The target, an orphan protein from Gammaproteobacteria: MVNIAVNYDYPDELEFFERGFGLSDENDPDEGLFSYIYAYEDGSQLIVTHSPFGNISFSAKLISNGIVVFNIYQEYITAISFQAWSEEQVIRVYCNAKNIDTEFRVYYSPKPRIYVANT

The starting design, an 88-residue minibinder: MKLSDVMTPEMERFIRKRIRIQARRFAEHGFLAIKVGNVARAIARVLGRKFGFDDPDVYAELEEYVVDVWAEYFEFDEEGYPIRALLQ

Computed backbone of the complex, before any changes:
């Protein structure tokens, strides 16, 4: 088991699975990588990876027809949570760098999109 | 320690509720992105935290039990992906 450097609040595997994610091929808990995949009817795949160890990080990558449509990566994560807004399902990702709180959002249902919110 | 030492009706209800959630998703989408083995491990971990056990032998037996219960609701492919819901 990899040592946890800093505690932060994040969803467990069951929470991801019950929202429609599977384990991605990038999942490697022994290396501190917790990675999930959400599949769309058109064959696109959203891969979400977080690491609660070392430099606490989160990434989201959308692949469509073998092409990376977006690939974001963020460190200094303080919390990850699921939320449902109207007909959309979202992963809210909170971070704090140099005492500046920020939030971005990974919408995964019905369509994948990224949004950076002012906090 | 054995699974029979820790299993309760509440644990049984928890396991079956989780399966019904996935059955609903399967009915809606026609597929699930999960392998049964991975979800069984996740359920066992949650149960250990919720009901206060942490024994490798109990986890192994519980995972097998969860897979067996899931097999009442789904047929699985060789990798453990649900391929067909069984109506009950």
């Amino acid at each position: 088991m990899v040592n946890i450097a800093v505690n932060y609040d994040y969803p467990d595997e069951l929470e991801f699975f019950e929202r429609g994610f599977g384990l991605s091929d990038e999942n490697d808990p022994d290396e501190g990588l917790f990675s999930y995949i959400y599949a769309y009817e058109d064959g696109s795949q959203l891969i979400v990876t977080h690491s609660p160890f070392g430099n606490i990080s989160f990434s989201a990558k959308l692949i469509s027809n073998g092409i990376v449509v977006f690939n974001i990566y963020q460190e200094y994560i303080t919390a990850i949570s699921f939320q449902a807004w109207s007909e959309e399902q979202v992963i809210r990702v909170y971070c704090n760098a140099k005492n500046i709180d920020t939030e971005f959002r990974v919408y995964y249902s019905p369509k994948p999109r990224i949004y950076v919110a002012n906090t | 320690m054995k699974l029979s030492d820790v299993m309760t009706p509440e644990m049984e209800r928890f396991i079956r509720k989780r399966i019904r959630i996935q059955a609903r998703r399967f009915a809606e989408h026609g597929f699930l992105a999960i392998k049964v083995g991975n979800v069984a491990r996740a359920i066992a971990r949650v149960l250990g935290r919720k009901f206060g056990f942490d024994d490798p032998d109990v986890y192994a037996e519980l995972e097998e039990y969860v897979v067996d219960v899931w097999a009442e609701y789904f047929e699985f492919d060789e990798e453990g992906y649900p391929i067909r819901a069984l109506l009950q």

The site centred on a short target helix bearing hydrophobic L14 and F17 beside acidic E13 and E18, with D12 just before it and a loop from G20 to L23 just after. The binder covered this patch with its first two helices and the loop between them. Every structure and effect on binding described here was computed rather than measured. Below, residues belong to the binder unless assigned to the target, and each design was built on the incumbent, the best one so far.

The first design combined F14→R and R25→K in helix 1, where F14 had grazed target L14 and R25 had rested against target G20. The predicted effect was strongly negative. No reliable pose emerged, so the loss could not be traced to either change.

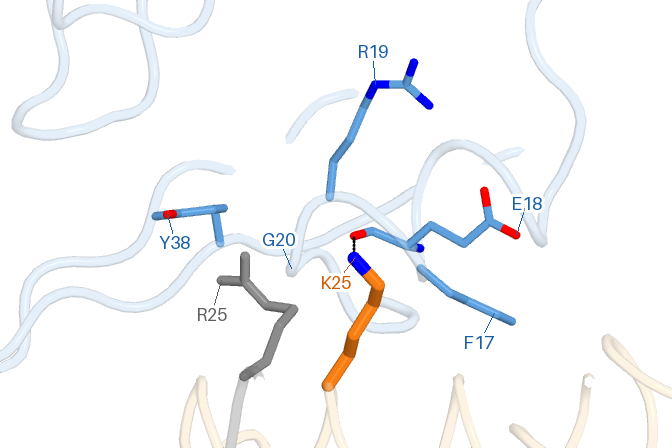
R25→K beside target E18, R19 and G20, with the old side chain gray, the new one orange and target residues blue. These views use one predicted model apiece and draw its polar contacts as dashes; some don't hold up in repeat predictions, and the text doesn't count them.

Next came F14→S with A33→L, altering the light contact with target L14 and a loop alanine that had skimmed target G20 through L23. This pair was expected to reduce affinity sharply, and the binder could not be placed with confidence. Both designs so far had removed the F14 ring, a possible common cause, though neither isolated it.

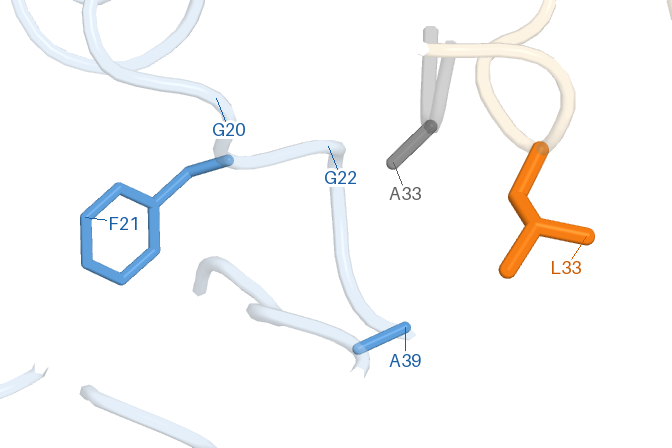
A33→L, laid onto the earlier design's pose, near target G20, F21, G22 and A39.

I21→R replaced a helix 1 residue lying against target E18, while A33→P replaced the alanine beside the target loop. Together they were predicted to be highly deleterious. Without a dependable model of the complex, the added charge and the stiffer backbone could not be judged separately.

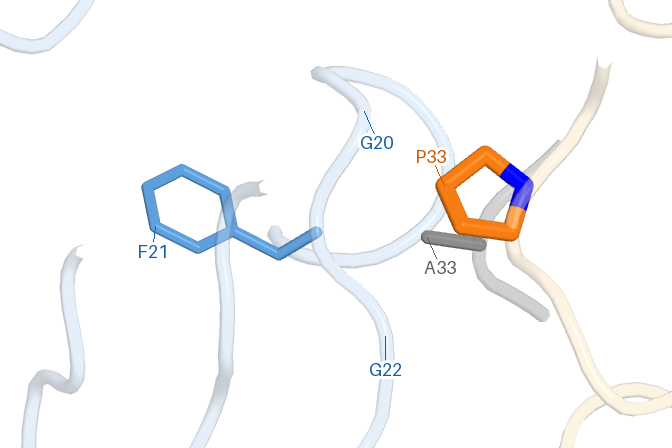
A33→P, laid onto the earlier design's pose, beside target G20, F21 and G22.

Q22→M and I34→V both concerned target F17: Q22 in helix 1 had hydrogen-bonded to its backbone, and I34 had leaned on it from the loop. The pair was predicted to be beneficial, and this design became the incumbent. M22 lay against target F17 and E18, V34 kept the contact with target F17, and R25 gained hydrogen bonds to target Q89 and the backbone of target R19. A flexible, nonpolar methionine plausibly suited the aromatic neighbour, although either change could have supplied the gain.

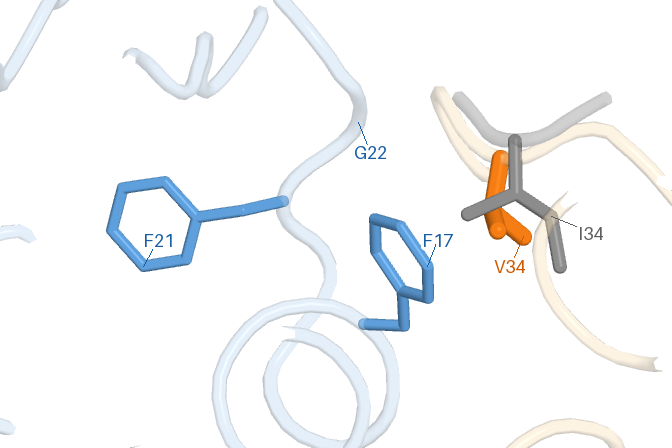
I34→V with target F17, F21 and G22.

A33→I was then paired with N38→H in helix 2. The alanine had only brushed target G20 through L23 and I37, while the asparagine had touched target F17 and L23. The changes were expected to enhance affinity, and both were carried forward. I33 reached target F21, G22, I37, Y38 and A39, and H38 kept the asparagine's partners. The broader packing may have outweighed the loss of contacts from R25 to target Q89 and from F31 to target Y40.

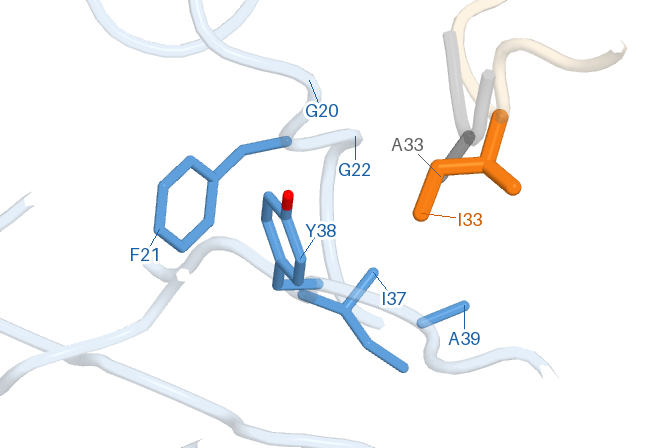
A33→I among target F21, G22, I37, Y38 and A39.

R18→Q removed a helix 1 arginine that had lain across target L14 and E18 and formed a salt bridge with the latter. It was predicted to be harmful. Glutamine still touched target L14 but no longer engaged the glutamate, suggesting that charge and reach mattered here.

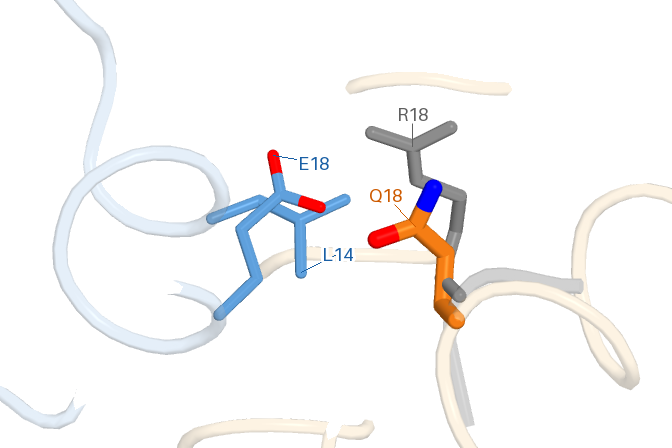
R18→Q beside target L14 and E18.

The following design combined R18→Q with A42→D, replacing both that arginine and a helix 2 alanine nestled against target E13, L14 and F17. A large reduction in affinity was expected, and no trustworthy pose was found. Since R18→Q alone had cost less, the aspartate probably added damage by forcing a larger, charged group between hydrophobic side chains and a glutamate.

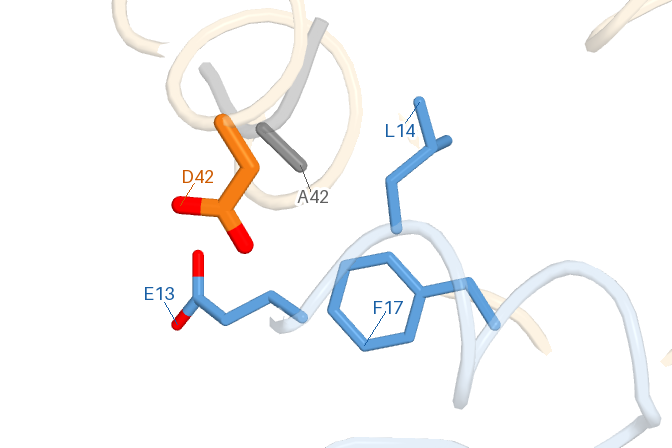
A42→D, laid onto the earlier design's pose, with target E13, L14 and F17.

H38→D put an acid in place of the histidine that had touched target F17 and L23. The predicted effect was positive, making this the new incumbent. D38 retained only target L23, and M22 lost its contact with target F17, so the contacts offered no explanation for the gain.

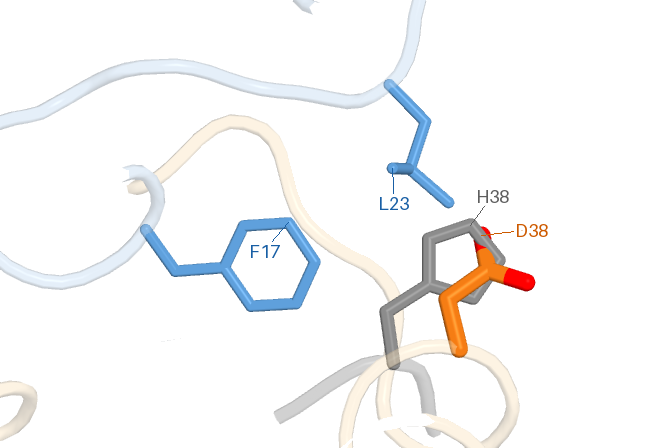
H38→D next to target F17 and L23.

In the loop, I33→P replaced an isoleucine that by then rested on target F21 and G22. The change was predicted to be helpful and was kept. Proline sat against target G20 and G22, and M22 regained target F17. Its compact ring may have fitted the glycine-rich surface well. The earlier loss with proline here therefore probably owed more to I21→R or to the different surrounding sequence.

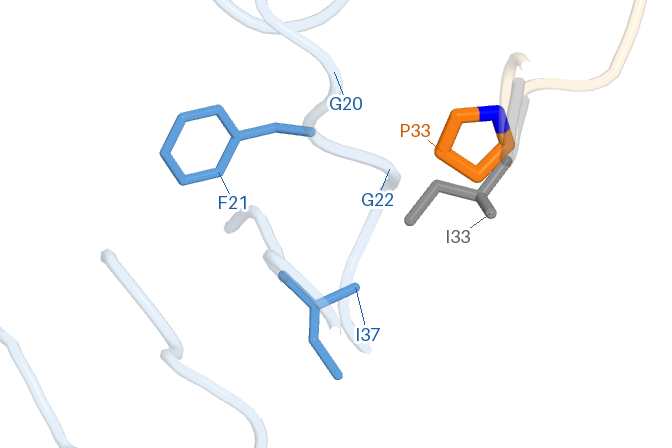
I33→P with target G20, F21, G22 and I37.

Two helix 2 changes followed, V39→L and R49→D. V39 had contacted target F17, and R49 had formed a salt bridge with target E13. This design was expected to reduce affinity. L39 only grazed target L14 and F17, D49 found no lasting partner, and V46 lost target L14. Charge repulsion or a poorly fitting leucine could each have contributed.

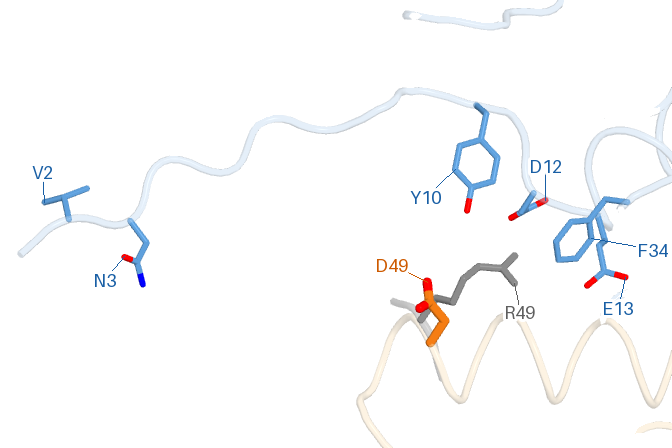
R49→D with target Y10, D12, E13 and F34.

R25→Q shortened a side chain that had covered target R19 and G20 and hydrogen-bonded to the backbone of the former. It was predicted to be very harmful. Glutamine kept only target G20, while P33 lost target G22 and V46 lost target L14. The long arginine seemed to have steadied more than its immediate surroundings.

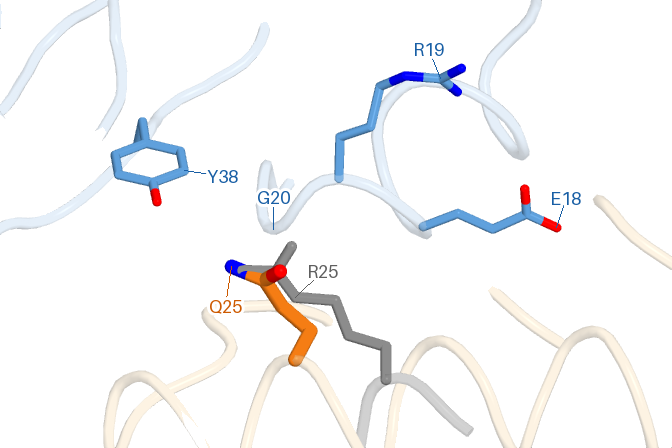
R25→Q near target E18, R19, G20 and Y38.

R25→Y exchanged the same arginine for an aromatic residue, alongside G48→S at a helix 2 position with no stable target contact. The pair was predicted to be neutral, and the incumbent stayed. Tyrosine lacked the hydrogen bond but still covered target R19 and G20, while S48 remained unengaged. Set against the glutamine result, this suggested that packing across both residues mattered more than charge at position 25.

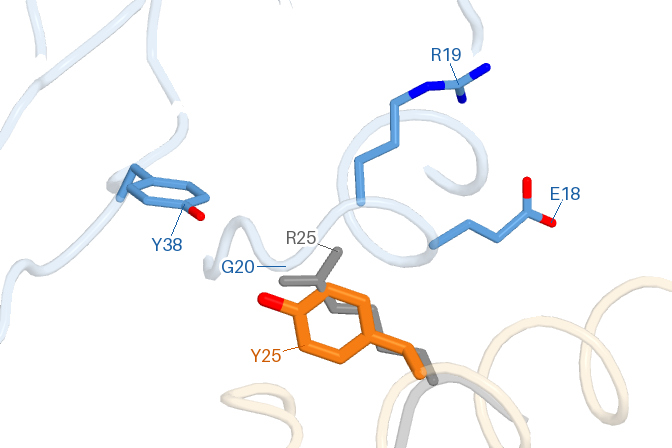
R25→Y near target E18, R19, G20 and Y38.

R45→M and R49→N replaced two helix 2 arginines that had formed salt bridges with target E13; R45 had also touched target P29. The predicted effect was large and negative. Neither new residue held a steady contact, V39 lost target F17, and V46 lost target D12 and L14. New contacts, including a bridge from R41 to target E13, did not make up for this. The arginines had probably helped seat the helix on the hydrophobic patch.

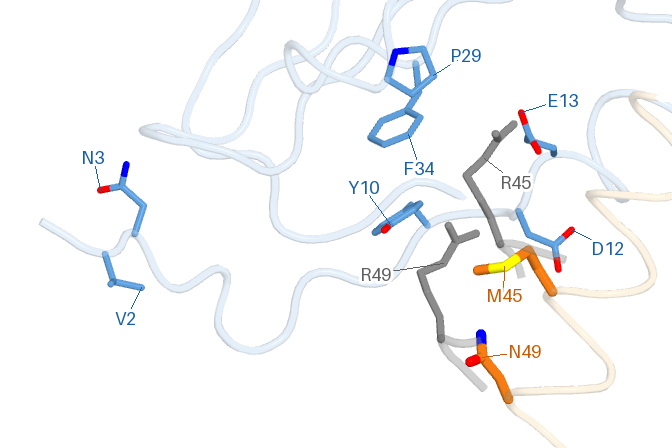
R45→M and R49→N with target D12, E13, P29 and F34.

P33→D replaced the proline lying against target G20 and G22. Affinity was expected to remain about the same, and proline was retained. Aspartate kept target G22, while M22 slipped off target F17. This position apparently tolerated a small charged residue too.

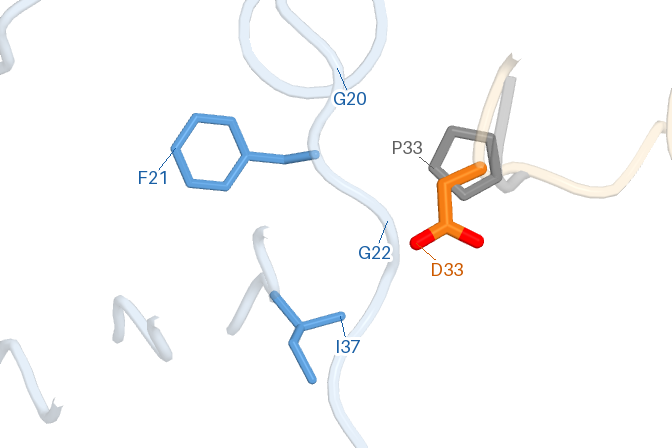
P33→D beside target G20, F21, G22 and I37.

R18→Q was then made in the current incumbent, where the arginine bridged to both target D12 and E18 and lay against target L14. Here it was predicted to be severely deleterious. Glutamine kept only target L14, and the binder shifted: the R25 hydrogen bond moved to the backbone of target E18, P33 left target G22, and F31 met target A39 and Y40. The penalty may have exceeded the earlier one because the arginine now served an additional acid.

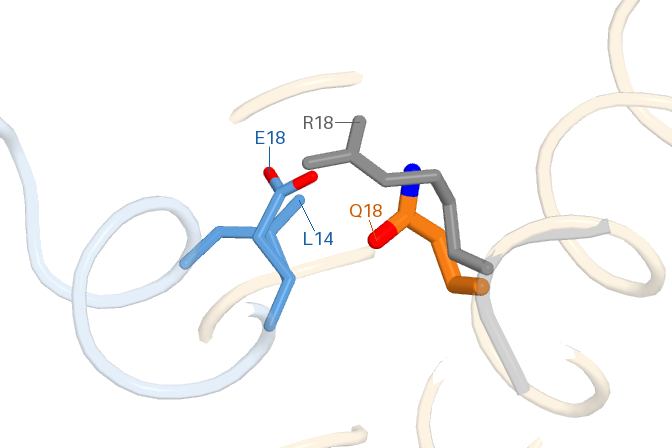
R18→Q, with the old binder laid onto the new pose, beside target L14 and E18.

M22→R introduced a positive charge where methionine had lain against target F17 and E18. It was expected to reduce affinity greatly. R22 kept target F17 and formed a salt bridge with target E18, but R18 lost its bridge to target D12 and R25 its bond to the backbone of target R19. Another arginine between those two probably disturbed them through crowding or repulsion.

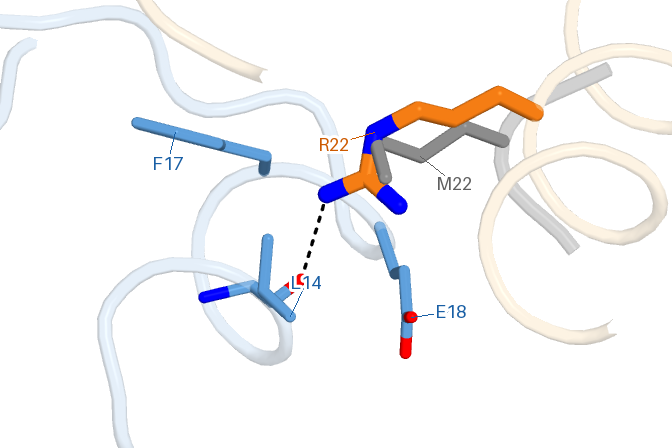
M22→R with target L14, F17 and E18.

F14→G and R45→S trimmed both helices, removing a ring now settled against target L14 and an arginine engaging target E13 and P29. The combination was predicted to be highly harmful. Neither replacement maintained a contact, and the pose shifted, costing R18 its bridge to target D12. Lost packing, lost charge pairing and glycine's tendency to loosen a helix were all plausible causes.

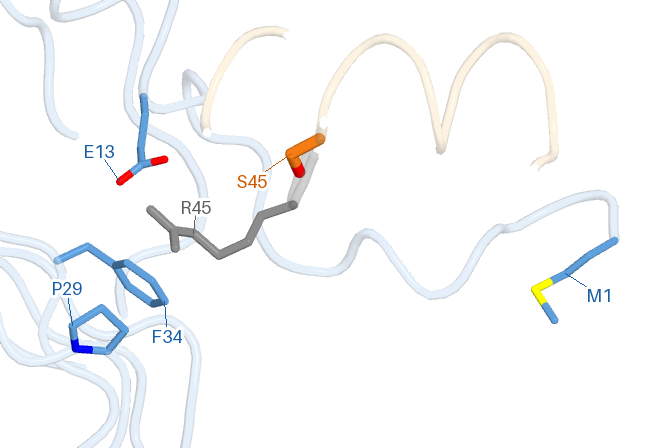
R45→S near target M1, E13, P29 and F34.

R18→K and I21→L altered the arginine spanning target D12, L14 and E18 and the isoleucine beside target E18. Their predicted effect was negative. Lysine kept target L14 and the bridge to target E18 but not the one to target D12, while leucine preserved the isoleucine's contact. Lysine's shorter reach was a likely reason, though the leucine could not be excluded.

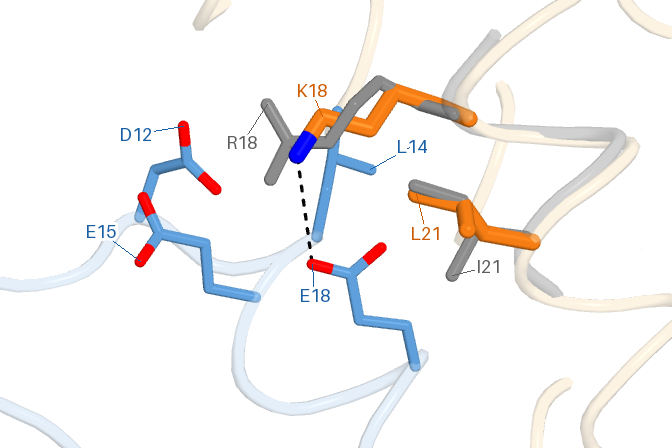
R18→K and I21→L with target D12, L14, E15 and E18.

The best design overall was the incumbent established by I33→P. It differed from the start by Q22→M, A33→P, I34→V and N38→D, which together were expected to enhance affinity greatly, and its interface was modelled with confidence.

Its sequence: MKLSDVMTPEMERFIRKRIRIMARRFAEHGFLPVKVGDVARAIARVLGRKFGFDDPDVYAELEEYVVDVWAEYFEFDEEGYPIRALLQ

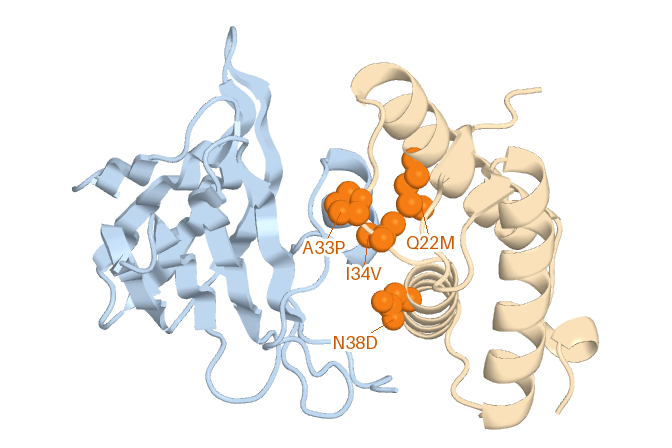
The whole final complex, with the target pale blue, the binder pale orange and side chains that differ from the start as orange spheres.

Against this target, the predictions favored a nonpolar centre flanked by well-placed arginines. M22, V34, V39 and a small A42 surrounded target F17, while F14, I43 and V46 covered target L14, although several of these were never varied alone. Arginine was preferred at position 18, reaching target D12 and E18, and apparently at 45 and 49, facing target E13. Position 25 called for a large side chain, arginine or tyrosine, lying across target R19 and G20. Compact proline or aspartate suited position 33, and aspartate did best at 38 for reasons that remained unclear. The predictions argued against stripping the arginines from the acidic edge, placing an acid at 42, shortening 25 to glutamine and, less certainly, removing the F14 ring or putting arginine at 21. They also disfavored arginine at 22, where a new salt bridge came at the expense of its neighbours' contacts.